# Refining a minibinder against a T-box protein

The target is a T-box domain-containing protein from a bilaterian animal. Its binding site combines a short helix, hydrophobic strand residues and neighbouring loops.

Target sequence: MGRNPLLPGELFPHPDHFRTMRGLEPPDNDVQDDPKVDLEEKDLWEQFHKFGTEMVITKSGRRMFPPFKVKVSGLDKKAKYILLMDIVAVDDCRYKFHNSKWMVAGKADPEMPKRMYIHPDSPSTGEQWMQKIVSFHKLKLTNNISDKHGFTILNSMHKYQPRFHLVRANDILKLPYSAFRTYVFKEMEFIAVTAYQNEKITQLKINHNPFAKGFRDTGGGKREKK

Starting minibinder, 87 residues: QVRALSRRELRRFVGSILRQATRALERGLAGEREEAKRELRRLLSRAEDQWAAESRKDGNVSEEDRRYKARVAKRLAVVIELFLMEL

Here is the predicted structure of the unmutated complex.
């Protein structure tokens, strides 16, 4: 039995019509793996988390800082995998920053369209994925609902959770119905903002972001503990 | 006008889009790259439109069913993007 009951949506029948794809036939389905995913720079994320992490969103798109980086192990070296991420709302609330605290201000705005970000090295073998840190640093966050670039579209003053996904690419035609293995790091939770609200977050971004360090010329400044 | 589909209708839609995408990819790898990319982008747009339709709230469908169908349509778009990345 090669089935994995981890996802409820996999209880529905798989379409047989997909089996006719000859040019993209996957390798052997008997892959055995036990993926483990570890968040890189966890201590830095925890520093941000203590103050209430904020991520700036712009019309033209803004990269996350810290970036989402993971180390992956436990893959089958010869199997191919697709690695992805998305960012989902954590609740049905809109927030405000008042008296140095994030507080619920009301009901969430209508959800923006969800988008998956496919890591550009996908698909790759398990060996290739395990050779280096997997980084999603090129993902951009926007408040522009009309975005045509494929950026992640978020509501300002709403709370979000990044999620990491991996899926075996042994049958790409079955991917719509396949089990995605999803990993969540609570310390990466953030509120999307158009301008920083908490000065402590502003200071952390300046002190640790290489782009901001270039602006301040403080490359030898404060160091986070390893 | 794109409407939300039943699960059976969605399976047929996914199958049809994947067959068309597979043919486009095969032609692109055989040398017709720009025509194949144009066709794949058209198919991607159709998948994205279907995802939007499946995502709209509808009192006639359970929240679980709506989420499932939206997820399938979005993942179909992922497949088409992967095909484009091969060209």
């Amino acid at each position: 039995m090669g089935r994995n009951p981890l996802l409820p949506g996999e209880l529905f029948p798989h379409p047989d019509h997909f089996r006719t794809m000859r040019g993209l036939e996957p390798p052997d389905n008997d892959v055995q793996d036990d993926p483990k995913v570890d968040l890189e720079e966890k201590d830095l994320w925890e520093q941000f988390h203590k103050f209430g992490t904020e991520m700036v969103i712009t019309k033209s798109g803004r990269r996350m800082f810290p970036p989402f980086k993971v180390k992956v192990s436990g893959l089958d070296k010869k199997a191919k995998y697709i690695l992805l991420m998305d960012i989902v709302a954590v609740d049905d609330c809109r927030y405000k920053f008042h008296n140095s605290k994030w507080m619920v201000a009301g009901k969430a705005d209508p959800e923006m369209p969800k988008r998956m970000y496919i890591h550009p090295d996908s698909p790759s073998t398990g060996e290739q994925w395990m050779q280096k840190i997997v980084s999603f640093h090129k993902l951009k966050l926007t408040n522009n609902i009309s975005d045509k670039h494929g950026f992640t579209i978020l509501n300002s003053m709403h709370k979000y959770q990044p999620r990491f996904h991996l899926v075996r690419a042994n049958d790409i035609l079955k991917l719509p119905y396949s089990a995605f293995r999803t990993y969540v790091f609570k310390e990466m939770e953030f509120i999307a903002v158009t301008a920083y609200q908490n000065e402590k977050i502003t200071q952390l971004k300046i002190n640790h972001n290489p782009f901001a360090k270039g602006f301040r010329d403080t490359g030898g400044g404060k160091r986070e503990k390893k | 006008q794109v409407r939300a589909l039943s699960r059976r209708e969605l399976r047929r839609f996914v199958g049809s889009i994947l067959r068309q995408a597979t043919r486009a990819l095969e032609r692109g790898l055989a040398g017709e790259r720009e025509e194949a990319k144009r066709e794949l982008r058209r198919l991607l747009s159709r998948a994205e439109d279907q995802w939007a339709a499946e995502s709209r709230k509808d009192g006639n469908v359970s929240e679980e069913d709506r989420r499932y169908k939206a997820r399938v349509a979005k993942r179909l778009a992922v497949v088409i993007e992967l095909f484009l990345m091969e060209l």

Every structure and every effect on binding described here comes from computation, not experiment.

The binder's third helix supplies most of the starting interface. Its Val78, Val79 and Leu82 cover a hydrophobic surface that includes target Ile118 and Leu175. Binder Arg75 lies against target Pro176 and Phe180 and hydrogen-bonds to the backbone of target Ser178. The first helix meets target Leu173 and Tyr177, while the second reaches target Lys114.

Each candidate is made from the running best and compared with it. Its substitutions carry forward only if predicted binding improves.

## R71Y/L76V/F83V

R71Y/L76V/F83V is predicted to be very harmful. Binder Tyr71, Val76 and Val83 only graze the target, and the binder shifts, separating its Val79 from target Ile172 while gaining first-helix contacts. Shrinking two hydrophobic side chains may unsettle the third helix, but no single substitution can be blamed.

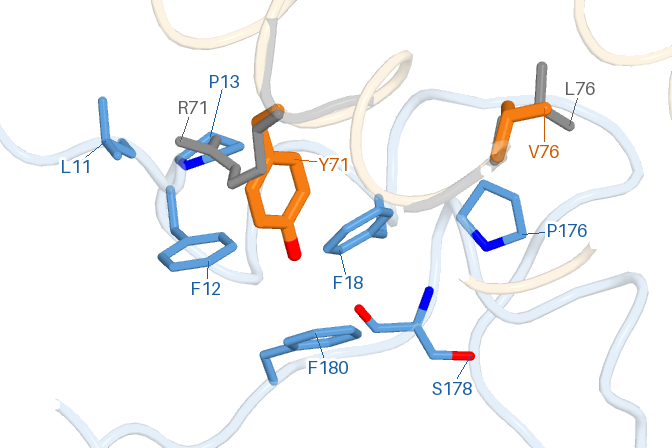
R71Y and L76V near target Pro176 and Phe180, with the old binder overlaid on the new pose, old side chains gray, new ones orange and target residues blue. In every panel, a dashed line is a polar contact in that particular model; the text counts only contacts that most of the models share.

## G15S/E81K/M85R

With G15S/E81K/M85R, predicted binding is unchanged. Binder Lys81 gains a hydrogen bond to the target backbone at Met116, and binder Arg85 does likewise at Ile118 and His119. Binder Ser15 makes no lasting contact. Lost packing against target Pro120 may offset the new bonds, which must also compete with water.

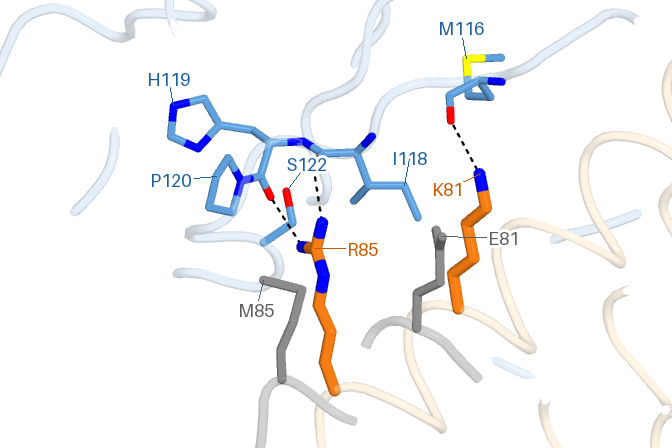
M85R and E81K beside target Met116, Ile118, His119 and Pro120.

## R11M/L18K/R75P

R11M/L18K/R75P brings a large predicted loss, and the binder can no longer be placed reliably. Proline probably disrupts the third helix and cannot reproduce arginine's bond to target Ser178. Lysine also puts a charge where binder Leu18 meets hydrophobic target Leu173.

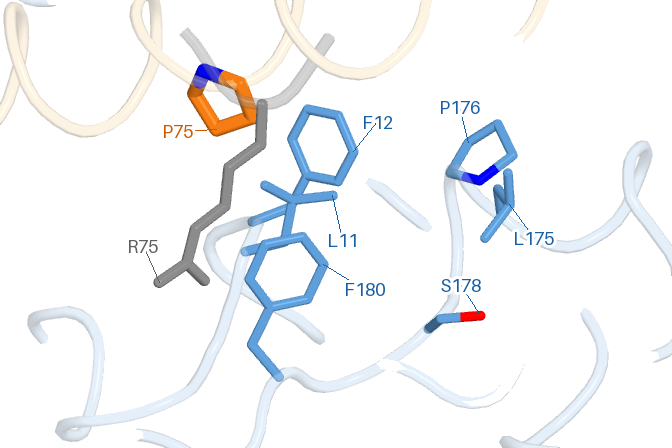
R75P with target Pro176, Ser178 and Phe180.

## V72E

V72E reduces predicted binding. Binder Val72 rests against target Tyr177, whereas glutamate finds no steady partner. The binder moves, gaining some contacts but losing others, including that of its Val14 with the same tyrosine. This aromatic ring seems to prefer a nonpolar neighbour.

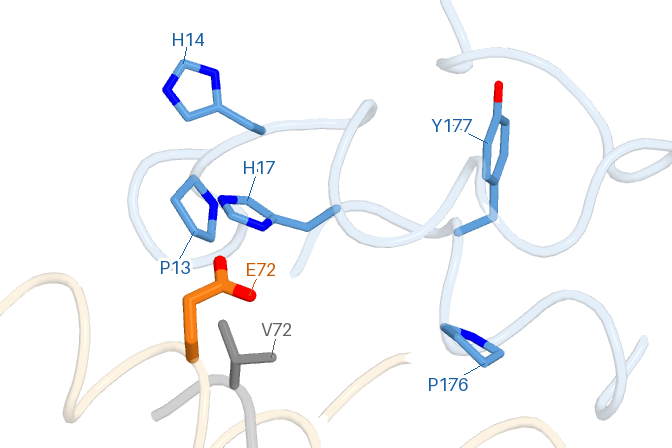
V72E near target Pro176 and Tyr177.

## R7F/R11Y/F83M

R7F/R11Y/F83M is predicted to be tolerated, without improvement. Binder Tyr11 settles against target Phe18 and Tyr177, where arginine only brushes the latter. Binder Phe7 stays out of contact, and Met83 remains as peripheral as the phenylalanine it replaces. Extra contact does not guarantee a gain.

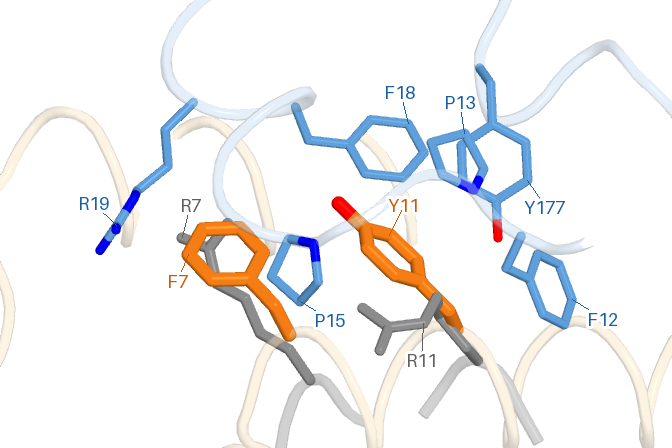
R11Y and R7F with target Phe12, Phe18 and Tyr177.

## R19A/T22I/E26L

Predicted binding falls sharply with R19A/T22I/E26L, and no dependable bound arrangement emerges. Of the original binder residues, only Thr22 even skims the target, at Leu173, so the contacts do not explain the loss.

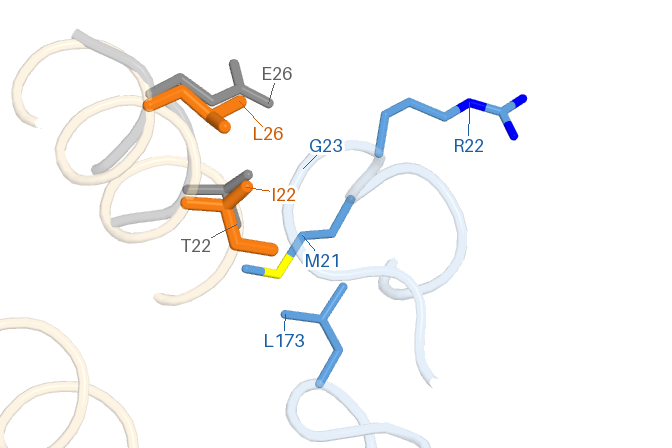
T22I and E26L superimposed on the earlier pose, near target Met21, Arg22 and Leu173.

## L82K

L82K is predicted to be severely damaging. Binder Leu82 nestles against target Ile82 and Ile118, but with lysine the binder's placement becomes uncertain. The likely cause is the cost of burying a charge among hydrocarbon side chains.

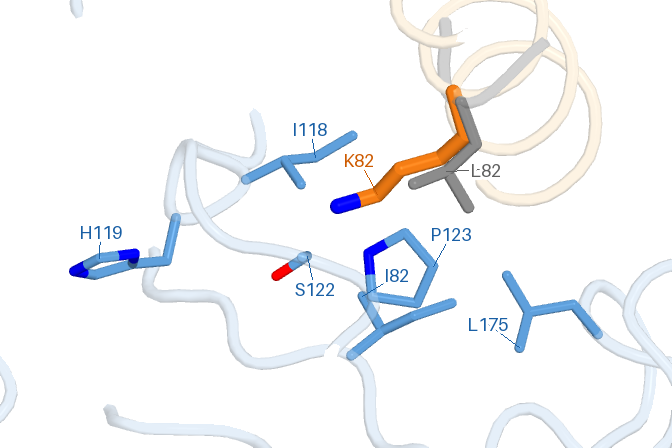
L82K superimposed on the earlier pose, beside target Ile82 and Ile118.

## V14L/R75Y/L76F

V14L/R75Y/L76F greatly reduces predicted binding, leaving no trustworthy model of the complex. Tyrosine may be unable to replace binder Arg75's bond to target Ser178. Added bulk at binder positions 14 and 76 could also crowd target Tyr177 and Pro176.

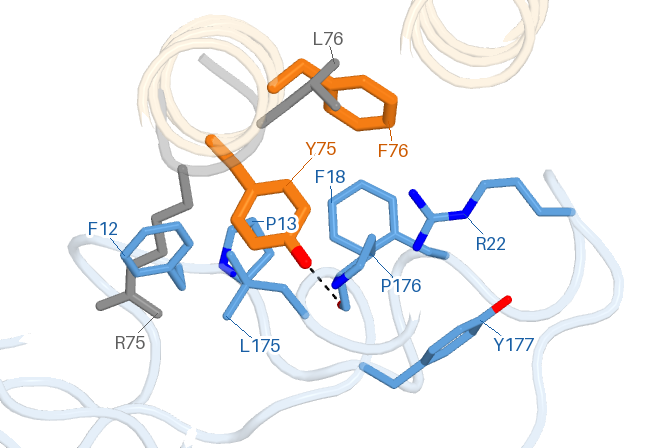
R75Y and L76F with target Leu175, Pro176 and Tyr177.

## R75F

R75F alone is predicted to be very harmful, again without a reliable placement. Phenylalanine offers a surface for packing, but its side chain cannot donate a hydrogen bond to target Ser178. An aromatic ring appears a poor substitute for arginine's flexible stem and polar tip.

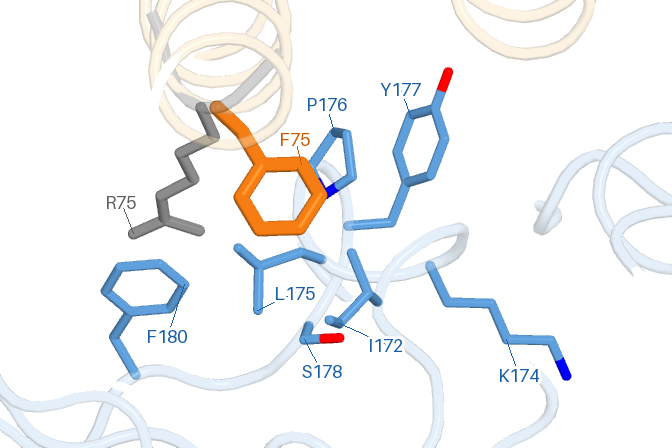
R75F superimposed on the earlier pose, near target Pro176, Ser178 and Phe180.

## A30G/W51H/R71Q

A30G/W51H/R71Q brings a large predicted gain and becomes the running best. The binder shifts, with its His51 lying against target Lys114 as tryptophan does. Binder positions 30 and 71 have no steady target partner before or after. The contacts do not explain the gain, and credit belongs to the set as a whole.

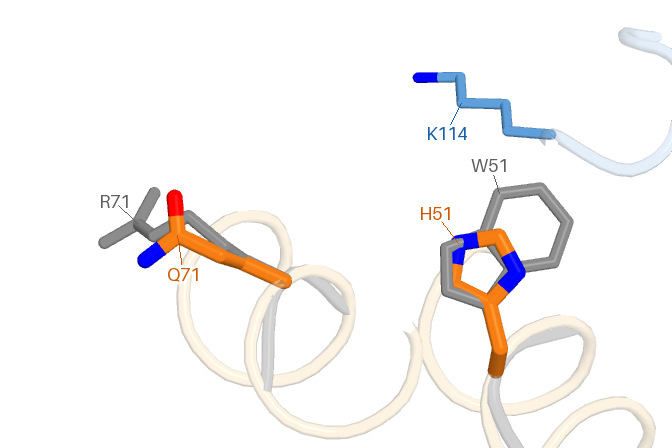
W51H and R71Q with target Lys114, the old binder overlaid on the new pose.

## R33K/N60S/V72I

R33K/N60S/V72I leaves predicted binding unchanged. Binder Ile72 keeps valine's contact with target Tyr177 and also reaches target Pro176, whose backbone gains a hydrogen bond from binder Arg75. The other substitutions lie outside the interface. Alongside V72E, this suggests that hydrophobic character matters more here than exact size.

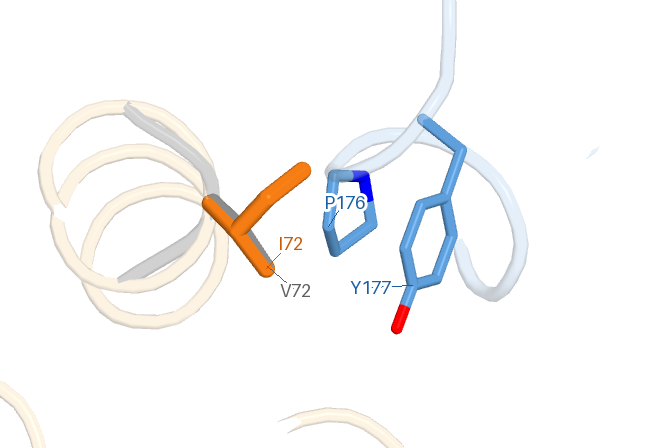
V72I beside target Pro176 and Tyr177, the old binder overlaid on the new pose.

## E26D/Y68F/F83Y

E26D/Y68F/F83Y is predicted to be highly damaging. The binder moves, and its position 68 loses a faint contact with target Tyr177. Binder Tyr83 rests against target Ile172, while binder Asp26 has no target partner. These modest contact changes leave so large a loss unexplained.

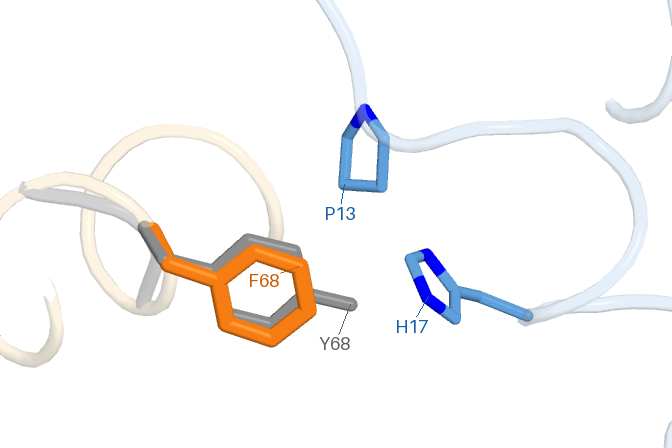
Y68F near target Pro13 and His17, the old binder overlaid on the new pose.

## L29I

L29I is predicted to be harmless but offers no gain. Neither side chain steadily touches the target. The binder shifts and its Val78 loses contact with target Leu175, apparently at little cost.

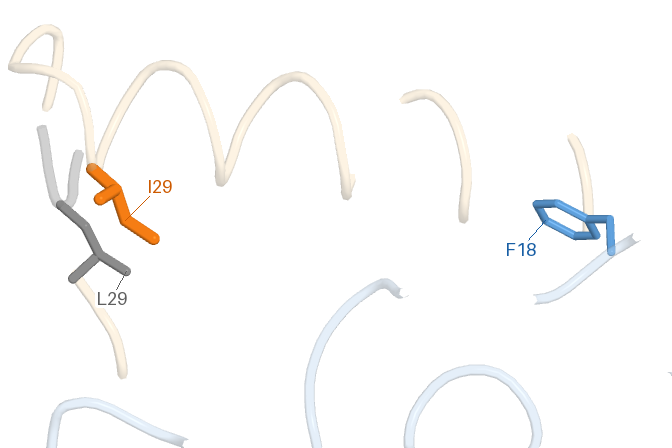
L29I with target Phe18.

## K74Q

K74Q is predicted to be helpful and joins the running best. Before the substitution, binder Lys74 forms a salt bridge with target Asp86 and leans on target Met116, but also sits near positively charged target Arg163. Glutamine only brushes target Lys114, Arg115 and Met116 in a shifted pose. Relief of repulsion may outweigh the lost attraction, so a salt bridge should be judged with its surroundings.

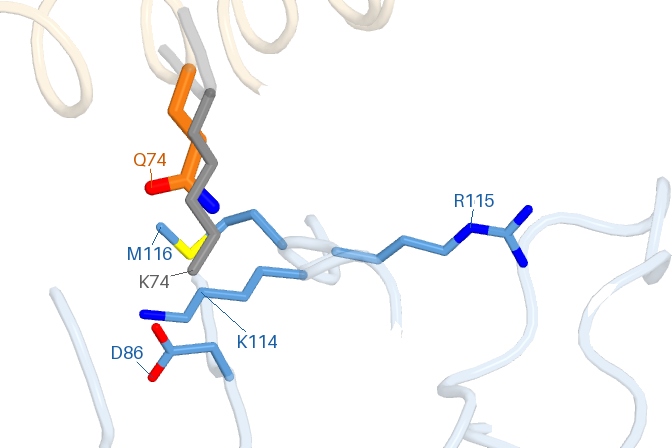
K74Q with target Asp86, Lys114, Arg115 and Met116.

## R75S

With R75S, predicted binding is greatly reduced. Serine still touches target Pro176 and Phe180, but the bond to target Ser178 disappears, and binder Leu18 parts from target Leu173 as the pose changes. Serine is probably too short to reach that backbone, suggesting that polarity alone is insufficient.

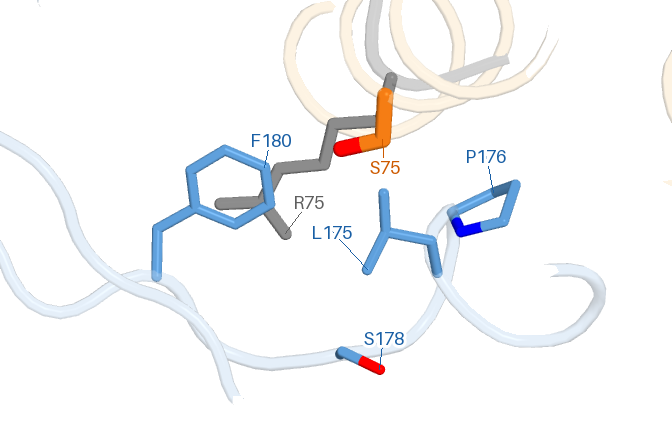
R75S beside target Pro176, Ser178 and Phe180.

## H51F

H51F is predicted to be tolerated, with no advantage, so histidine stays. Binder His51 only grazes target Lys114 in the running best, while phenylalanine sits more fully against it. Closer packing here seems to add little.

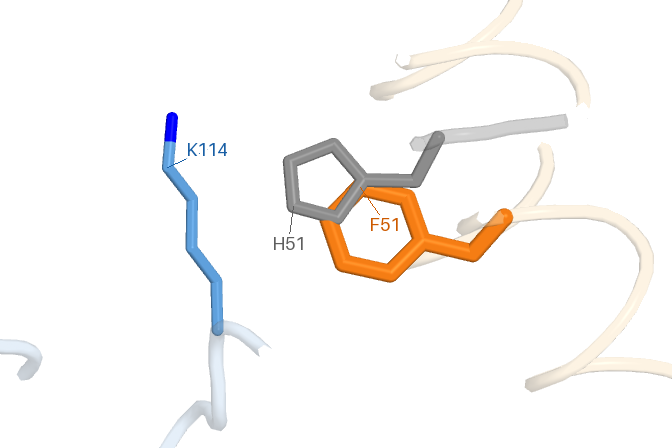
H51F beside target Lys114.

## The resulting design

The overall best carries A30G/W51H/R71Q/K74Q. Its predicted binding is greatly improved over the start, and its interface is modelled with confidence.

Final sequence: QVRALSRRELRRFVGSILRQATRALERGLGGEREEAKRELRRLLSRAEDQHAAESRKDGNVSEEDRRYKAQVAQRLAVVIELFLMEL

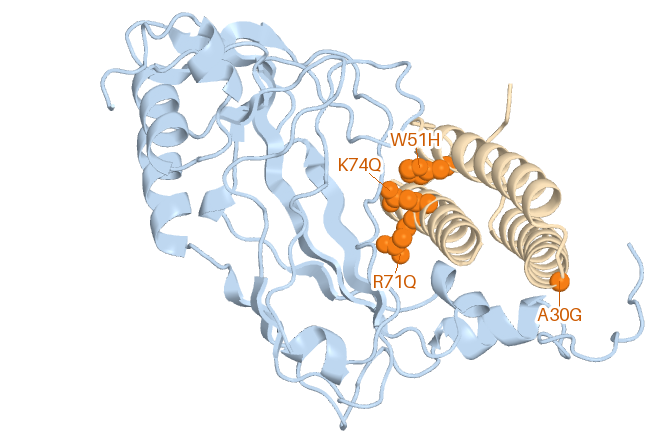
The final complex, with the target pale blue, the binder pale orange and side chains that differ from the start as orange spheres.

## What this target wants from a binder

The predictions favor a hydrophobic face on the third helix, with binder Val78, Val79, Leu82 and Phe83 covering the surface around target Ile118, Ile172 and Leu175. Binder Val14 and Leu18 extend that face to target Tyr177 and Leu173, and valine or isoleucine suits binder position 72. Charge is best avoided at binder positions 72 and 82.

At binder position 75, they favor arginine, which combines packing with a hydrogen bond to the target's Ser178 backbone. Every candidate replacing it shows a large predicted loss. Neutral glutamine is preferred to lysine at binder position 74, and Gly30, His51 and Gln71 are favored as a group, although phenylalanine also serves at 51. Extra contacts at binder positions 11, 81 and 85 bring no predicted gain in the combinations tried, so preserving the hydrophobic face and its arginine comes first.